The target is a DUF448 domain-containing protein from Cellulomonadaceae, possibly a single domain of it: MSTHVPIRSCVGCRTKDRRSALVRLVIDHRSDDHPVVTVDRSACAPGRGVWVHEHPRCLDRALTTRAFPRGLRTTRAVDLSQVTEWLHTIRR

The starting binder is an antibody Fv: VH: QVQLVQSGAEVKKPGASVKVSCKASGYSFKYYAMGWFRQAPGQGLEWIGDIQIEVGITNYNEIFKGKATMTADTSTNTAYMELSSLRSEDTAVYYCSRRTNNGSLDYWGQGTLVTVSS VL: DIQMTQRPDSLSASVGDRVTMSCKSSQSLLDDFIFGDELTWYQQKPGQPPKLLIYWADTRESGVPDRFSGSGSGTDFTFTISSLQPEDIATYYCQNATYLHLTFGQGTKVEIK

The site centres on target residues 61 to 84, a run of helices and loops that includes Arg66, Arg70 and Arg73, with further contacts around Arg14, His34 and Arg48. Numbering is sequential along each chain, not by an antibody scheme. All structures and binding outcomes here are computed; none is measured. Each variant is made from, and compared with, the best so far, called the working design.

Problem: Is heavy-chain Tyr31Gly/light-chain Gly36Arg a predicted upgrade over the starting design?

Solution: No, it is a large downgrade. Heavy-chain Tyr31, in CDR-H1, rests against target His34, Ala77 and Asp79, while light-chain Gly36, in CDR-L1, grazes target Arg73. The variant cannot be placed reliably. Lost aromatic packing or a new positive charge near Arg73 could each be responsible.

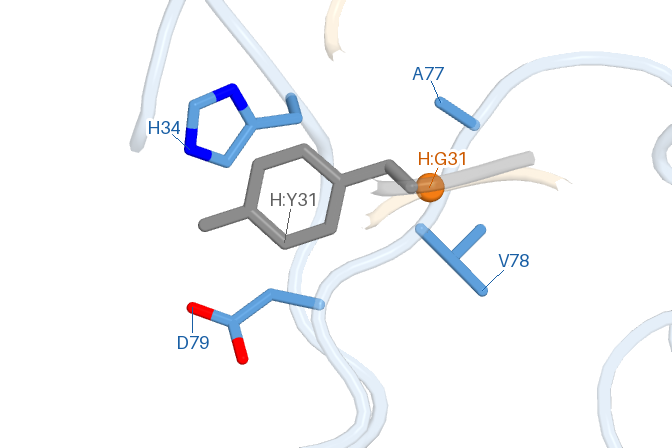
Heavy-chain Tyr31Gly by target His34, Ala77, Val78 and Asp79, with the old side chain gray, the new orange and the target blue. Here and below, any dashes link polar atoms that lie close in one sampled model; the text follows the consensus of the predictions, so the two can differ.

Problem: Does light-chain Glu38Tyr at least match the working design's predicted binding?

Solution: No, it falls far short. This CDR-L1 glutamate forms a salt bridge with target Arg70, and with tyrosine no dependable complex emerges. A bulky, neutral ring probably cannot stand in for that charge pairing.

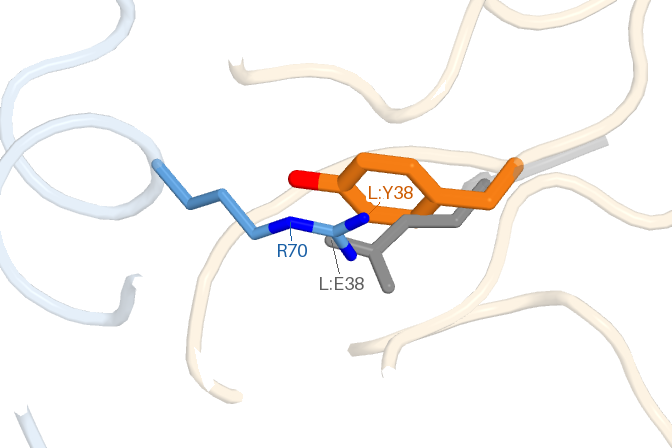
Light-chain Glu38Tyr by target Arg70.

Problem: Does heavy-chain Glu54Lys reduce predicted binding?

Solution: Yes, it does. In CDR-H2, glutamate sits awkwardly near target Asp79, another acid, but packs against Leu80 and hydrogen-bonds to the backbone of Leu80 and Ser81. Lysine trades these for a salt bridge with Asp79. The backbone contacts seem worth more than fixing the charge mismatch.

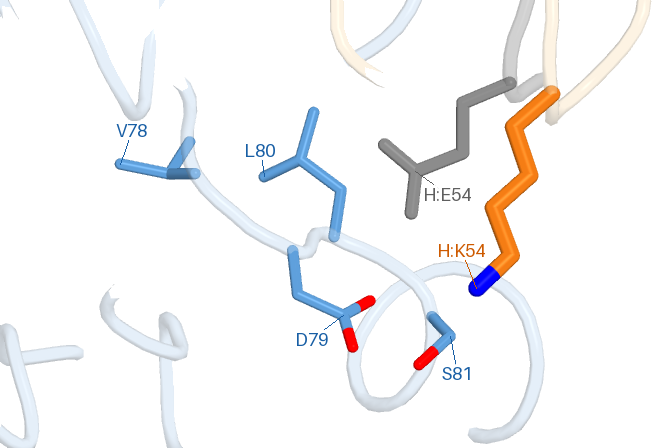
Heavy-chain Glu54Lys by target Val78, Asp79, Leu80 and Ser81.

Problem: Is light-chain Ile34Lys an upgrade in modelled binding?

Solution: No, it is a steep downgrade. This CDR-L1 isoleucine lies against target Gly71, its backbone hydrogen-bonded to Arg73. The variant's binding mode is uncertain, but lysine plausibly gives up snug nonpolar packing while bringing positive charge among arginines.

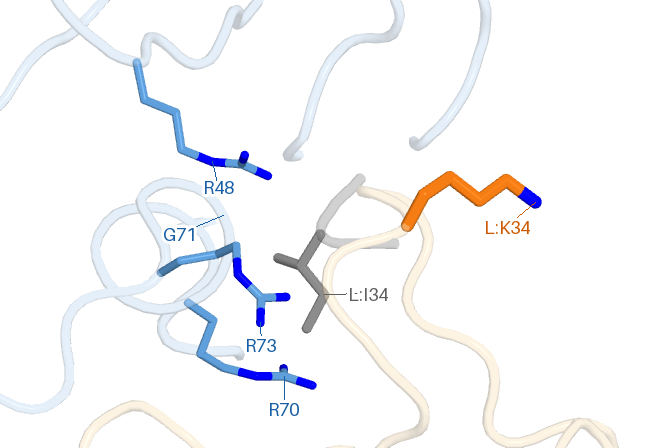
Light-chain Ile34Lys, overlaid on the earlier design's pose, by target Arg48, Arg70, Gly71 and Arg73.

Problem: With the working design's predicted binding as the bar, does heavy-chain Gln52Leu clear it?

Solution: No, it misses by a long way. This CDR-H2 glutamine hydrogen-bonds to the backbone of target Leu63 and Thr64, and both packs against and hydrogen-bonds to Arg66. Leucine's side chain cannot make hydrogen bonds, which may be why no convincing complex forms.

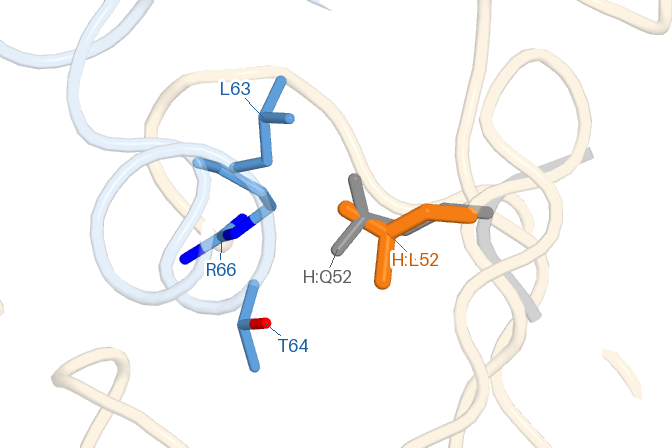
Heavy-chain Gln52Leu by target Leu63, Thr64 and Arg66.

Problem: Is heavy-chain Tyr32Arg expected to weaken binding?

Solution: No, binding holds. Arginine keeps this CDR-H1 position's packing against target Ala77 and adds a hydrogen bond to the Thr75 backbone. Other contacts appear too, including a salt bridge from light-chain Asp31 to target Arg70, yet they bring no clear gain. Tyrosine stays.

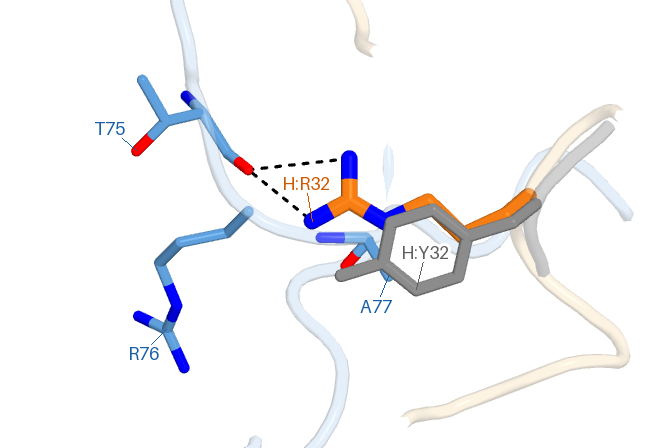
Heavy-chain Tyr32Arg by target Thr75, Arg76 and Ala77.

Problem: Is heavy-chain Arg99Ser a predicted upgrade?

Solution: Yes, and it becomes the working design. The CDR-H3 arginine has no steady target contact, whereas serine hydrogen-bonds to target Arg66, which lets go of its hydrogen bonds to heavy-chain Gln52 and Asn101. Asn101 now packs against target Thr75, and the light-chain Ala97 backbone bonds to target Arg70. Removing a long, positive side chain near Arg66 probably helps the loop settle.

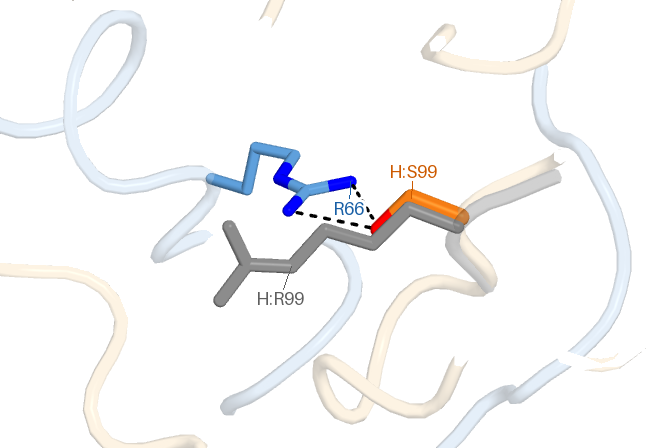
Heavy-chain Arg99Ser by target Arg66.

Problem: Does heavy-chain Tyr31Trp/light-chain Glu38Ser measure up to the working design in predicted binding?

Solution: No, it falls short. Tryptophan keeps the packing against target His34 and Asp79, extends it to Ala77 and Val78, and hydrogen-bonds to His34. Serine, however, only brushes target Arg70. The lost salt bridge is the likelier cause, in keeping with Glu38Tyr, though tryptophan is not tested alone.

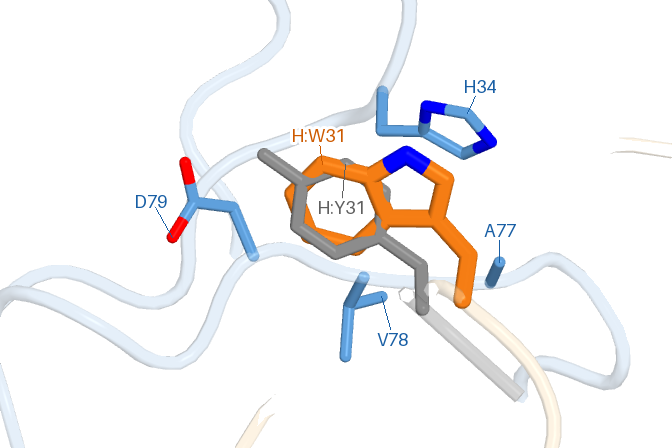
Heavy-chain Tyr31Trp by target His34, Ala77, Val78 and Asp79.

Problem: Does light-chain Tyr99Pro reduce modelled binding?

Solution: No, it increases it, and the replacement is kept. In the working design this CDR-L3 tyrosine packs against target Thr65; proline reaches both Thr65 and Arg70. Arg70 also exchanges its bond to light-chain Ala97 for a salt bridge with light-chain Asp31. The compact, rigid ring may hold the loop in a better-fitting shape.

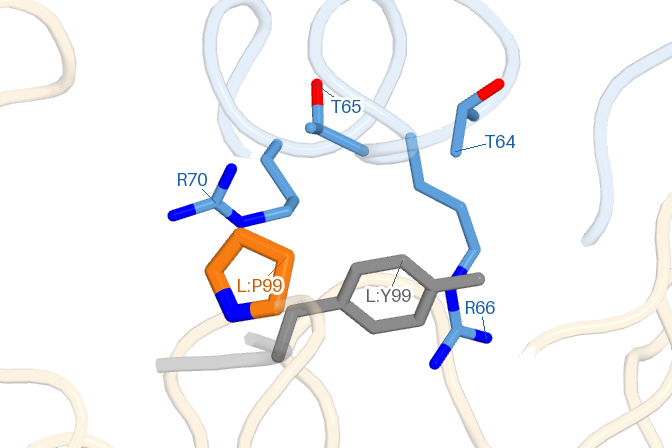
Light-chain Tyr99Pro by target Thr64, Thr65, Arg66 and Arg70.

Problem: Is light-chain Tyr55Lys an upgrade in expected binding?

Solution: No, it is a sideways move. This framework tyrosine only skims target Thr75, and lysine makes no lasting contact. Heavy-chain Asn101 also loses its packing against Thr75, at little apparent cost. The position looks peripheral, and tyrosine remains.

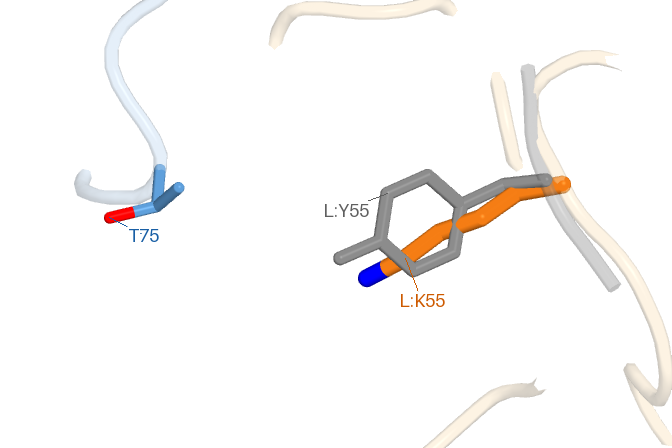
Light-chain Tyr55Lys by target Thr75.

Problem: Is heavy-chain Gln52Tyr/light-chain Leu100Phe predicted to bind at least as well as the working design?

Solution: No, it falls well below it. Heavy-chain Gln52 still bonds to the backbone of target Leu63 and Thr64, and light-chain Leu100, in CDR-L3, rests on target Thr65. With aromatics at both, no trustworthy pose is found. The Gln52Leu result points suspicion at losing glutamine, but phenylalanine may also crowd the site.

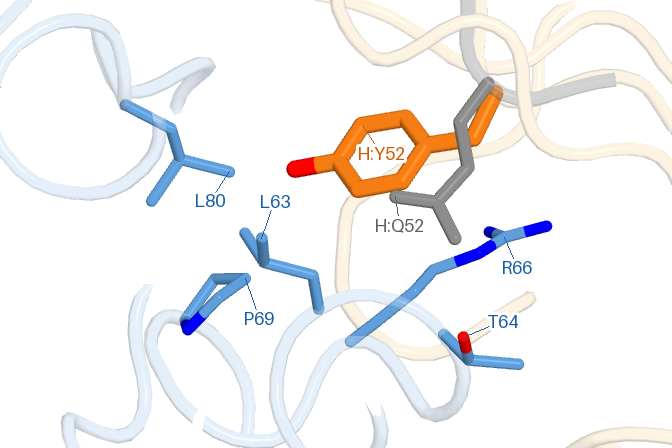
Heavy-chain Gln52Tyr by target Leu63, Thr64, Arg66, Pro69 and Leu80.

Problem: Does heavy-chain Thr100Leu/Gly103Asp lower predicted binding?

Solution: No, it raises it, and both CDR-H3 replacements carry forward. Leucine keeps threonine's backbone hydrogen bond to target Arg66 and adds packing against Thr75. Where glycine had no steady contact, aspartate forms salt bridges with target Arg66 and Arg70. Arg70 also gains backbone bonds from heavy-chain Asn101 and light-chain Ala97, while releasing light-chain Asp31. Both replacements suit their surroundings, but the credit cannot be divided.

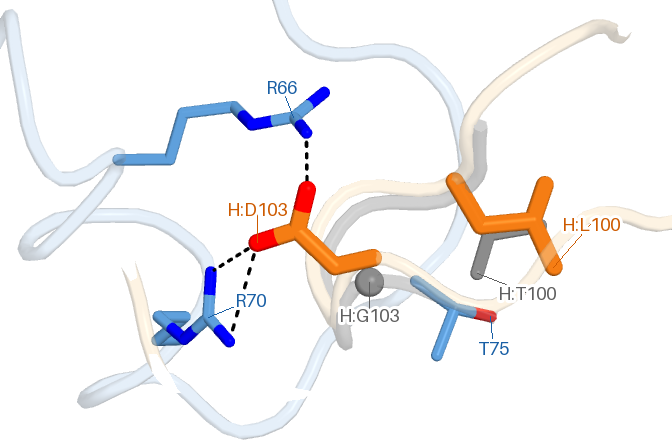
Heavy-chain Thr100Leu/Gly103Asp by target Arg66, Arg70 and Thr75.

Problem: Is heavy-chain Asp103Phe/light-chain Phe35Leu a predicted upgrade?

Solution: No, it is a sideways move and is not kept. At heavy-chain 103, phenylalanine packs against target Arg66 and Arg70 in place of the salt bridges, and light-chain Asp31 pairs with Arg70 again. At light-chain 35, in CDR-L1, leucine loses only a faint touch on target Arg48 and Arg73. Aromatic rings can lie favorably against arginine, which may offset the lost charge.

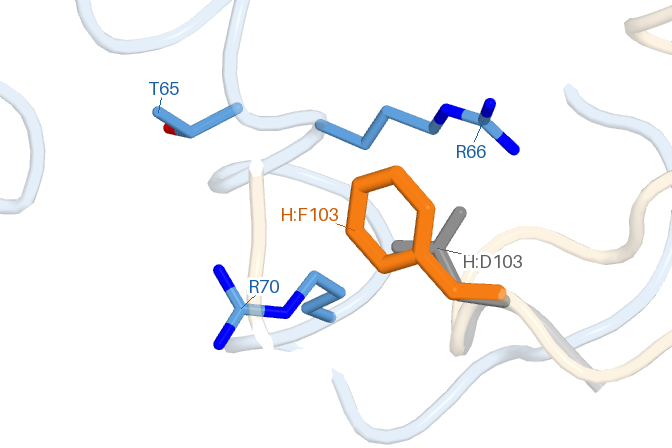
Heavy-chain Asp103Phe by target Thr65, Arg66 and Arg70.

Problem: Does heavy-chain Asp103Trp reach the bar set by the working design's modelled binding?

Solution: Yes, it roughly matches it. Tryptophan packs against target Thr65 and Arg66 and hydrogen-bonds to the Thr65 backbone. The salt bridges go, as do binder backbone bonds to Arg70 and Arg73. Aspartate stays, but its charge appears dispensable when a large ring supplies other contacts.

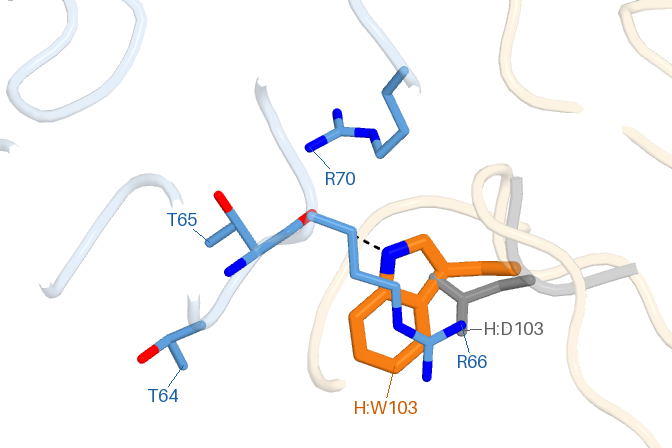
Heavy-chain Asp103Trp by target Thr64, Thr65, Arg66 and Arg70.

Problem: Does light-chain Thr98Gln reduce expected binding?

Solution: No, binding holds. Both side chains at this CDR-L3 position merely graze target Arg70, so glutamine's extra length seems to find no use. Threonine is retained.

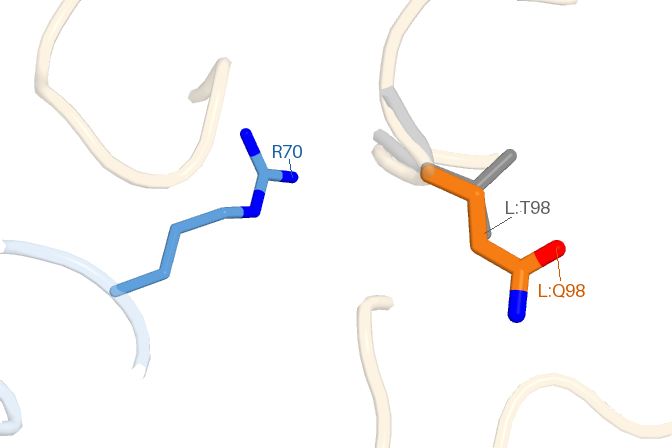
Light-chain Thr98Gln by target Arg70.

Problem: Is heavy-chain Asn101Tyr an upgrade in predicted binding?

Solution: No, it is a downgrade. This CDR-H3 asparagine packs against target Pro69 and Thr75 and hydrogen-bonds to the Arg76 backbone. Tyrosine spreads the packing to Arg66, Arg76, Ala77 and Val78 but loses that bond, and heavy-chain Ser99 and Leu100 lose theirs to Arg66. The ring probably disturbs a polar network worth more than the added surface.

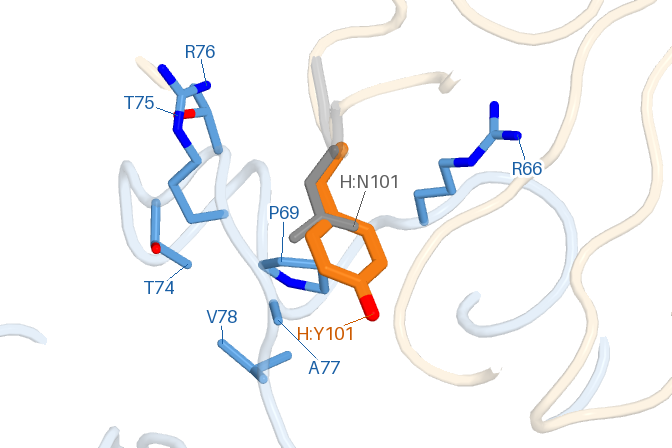
Heavy-chain Asn101Tyr by target Arg66, Pro69, Thr74, Thr75, Arg76, Ala77 and Val78.

The best design overall carries heavy-chain Arg99Ser/Thr100Leu/Gly103Asp and light-chain Tyr99Pro. It is predicted to bind far better than the start, with a confidently modelled interface: VH: QVQLVQSGAEVKKPGASVKVSCKASGYSFKYYAMGWFRQAPGQGLEWIGDIQIEVGITNYNEIFKGKATMTADTSTNTAYMELSSLRSEDTAVYYCSRSLNNDSLDYWGQGTLVTVSS VL: DIQMTQRPDSLSASVGDRVTMSCKSSQSLLDDFIFGDELTWYQQKPGQPPKLLIYWADTRESGVPDRFSGSGSGTDFTFTISSLQPEDIATYYCQNATPLHLTFGQGTKVEIK

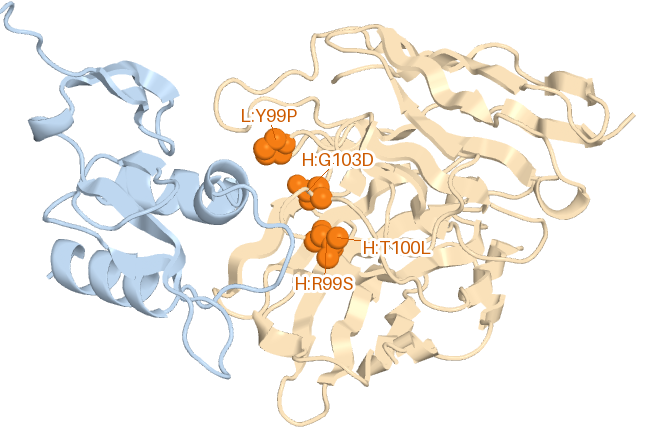
The final complex, with the target pale blue, the binder pale orange and side chains that differ from the start as orange spheres.

The predictions favor a binder built around target Arg66 and Arg70. Arg66 suits a small polar serine at heavy-chain 99, Arg70 an acid at light-chain 38, and compact proline at light-chain 99 fits against Thr65 and Arg70. Heavy-chain 103 does about equally well with aspartate or an aromatic ring, in each case alongside Leu100, which packs on target Thr75.

They also favor side chains that hydrogen-bond to the target's backbone: heavy-chain Gln52 to Leu63 and Thr64, Glu54 to Leu80, and Asn101 to Arg76. Nonpolar light-chain Ile34 is worth keeping, as is, less certainly, an aromatic at heavy-chain 31. Heavy-chain 32 and light-chain 55 and 98 tolerate the replacements tried.

The changes to avoid, by these predictions, are putting positive charge close to the central arginines, removing the acid at light-chain 38, and giving up hydrogen bonds to the target's backbone at heavy-chain 52, 54 or 101 for extra bulk or a tempting salt bridge.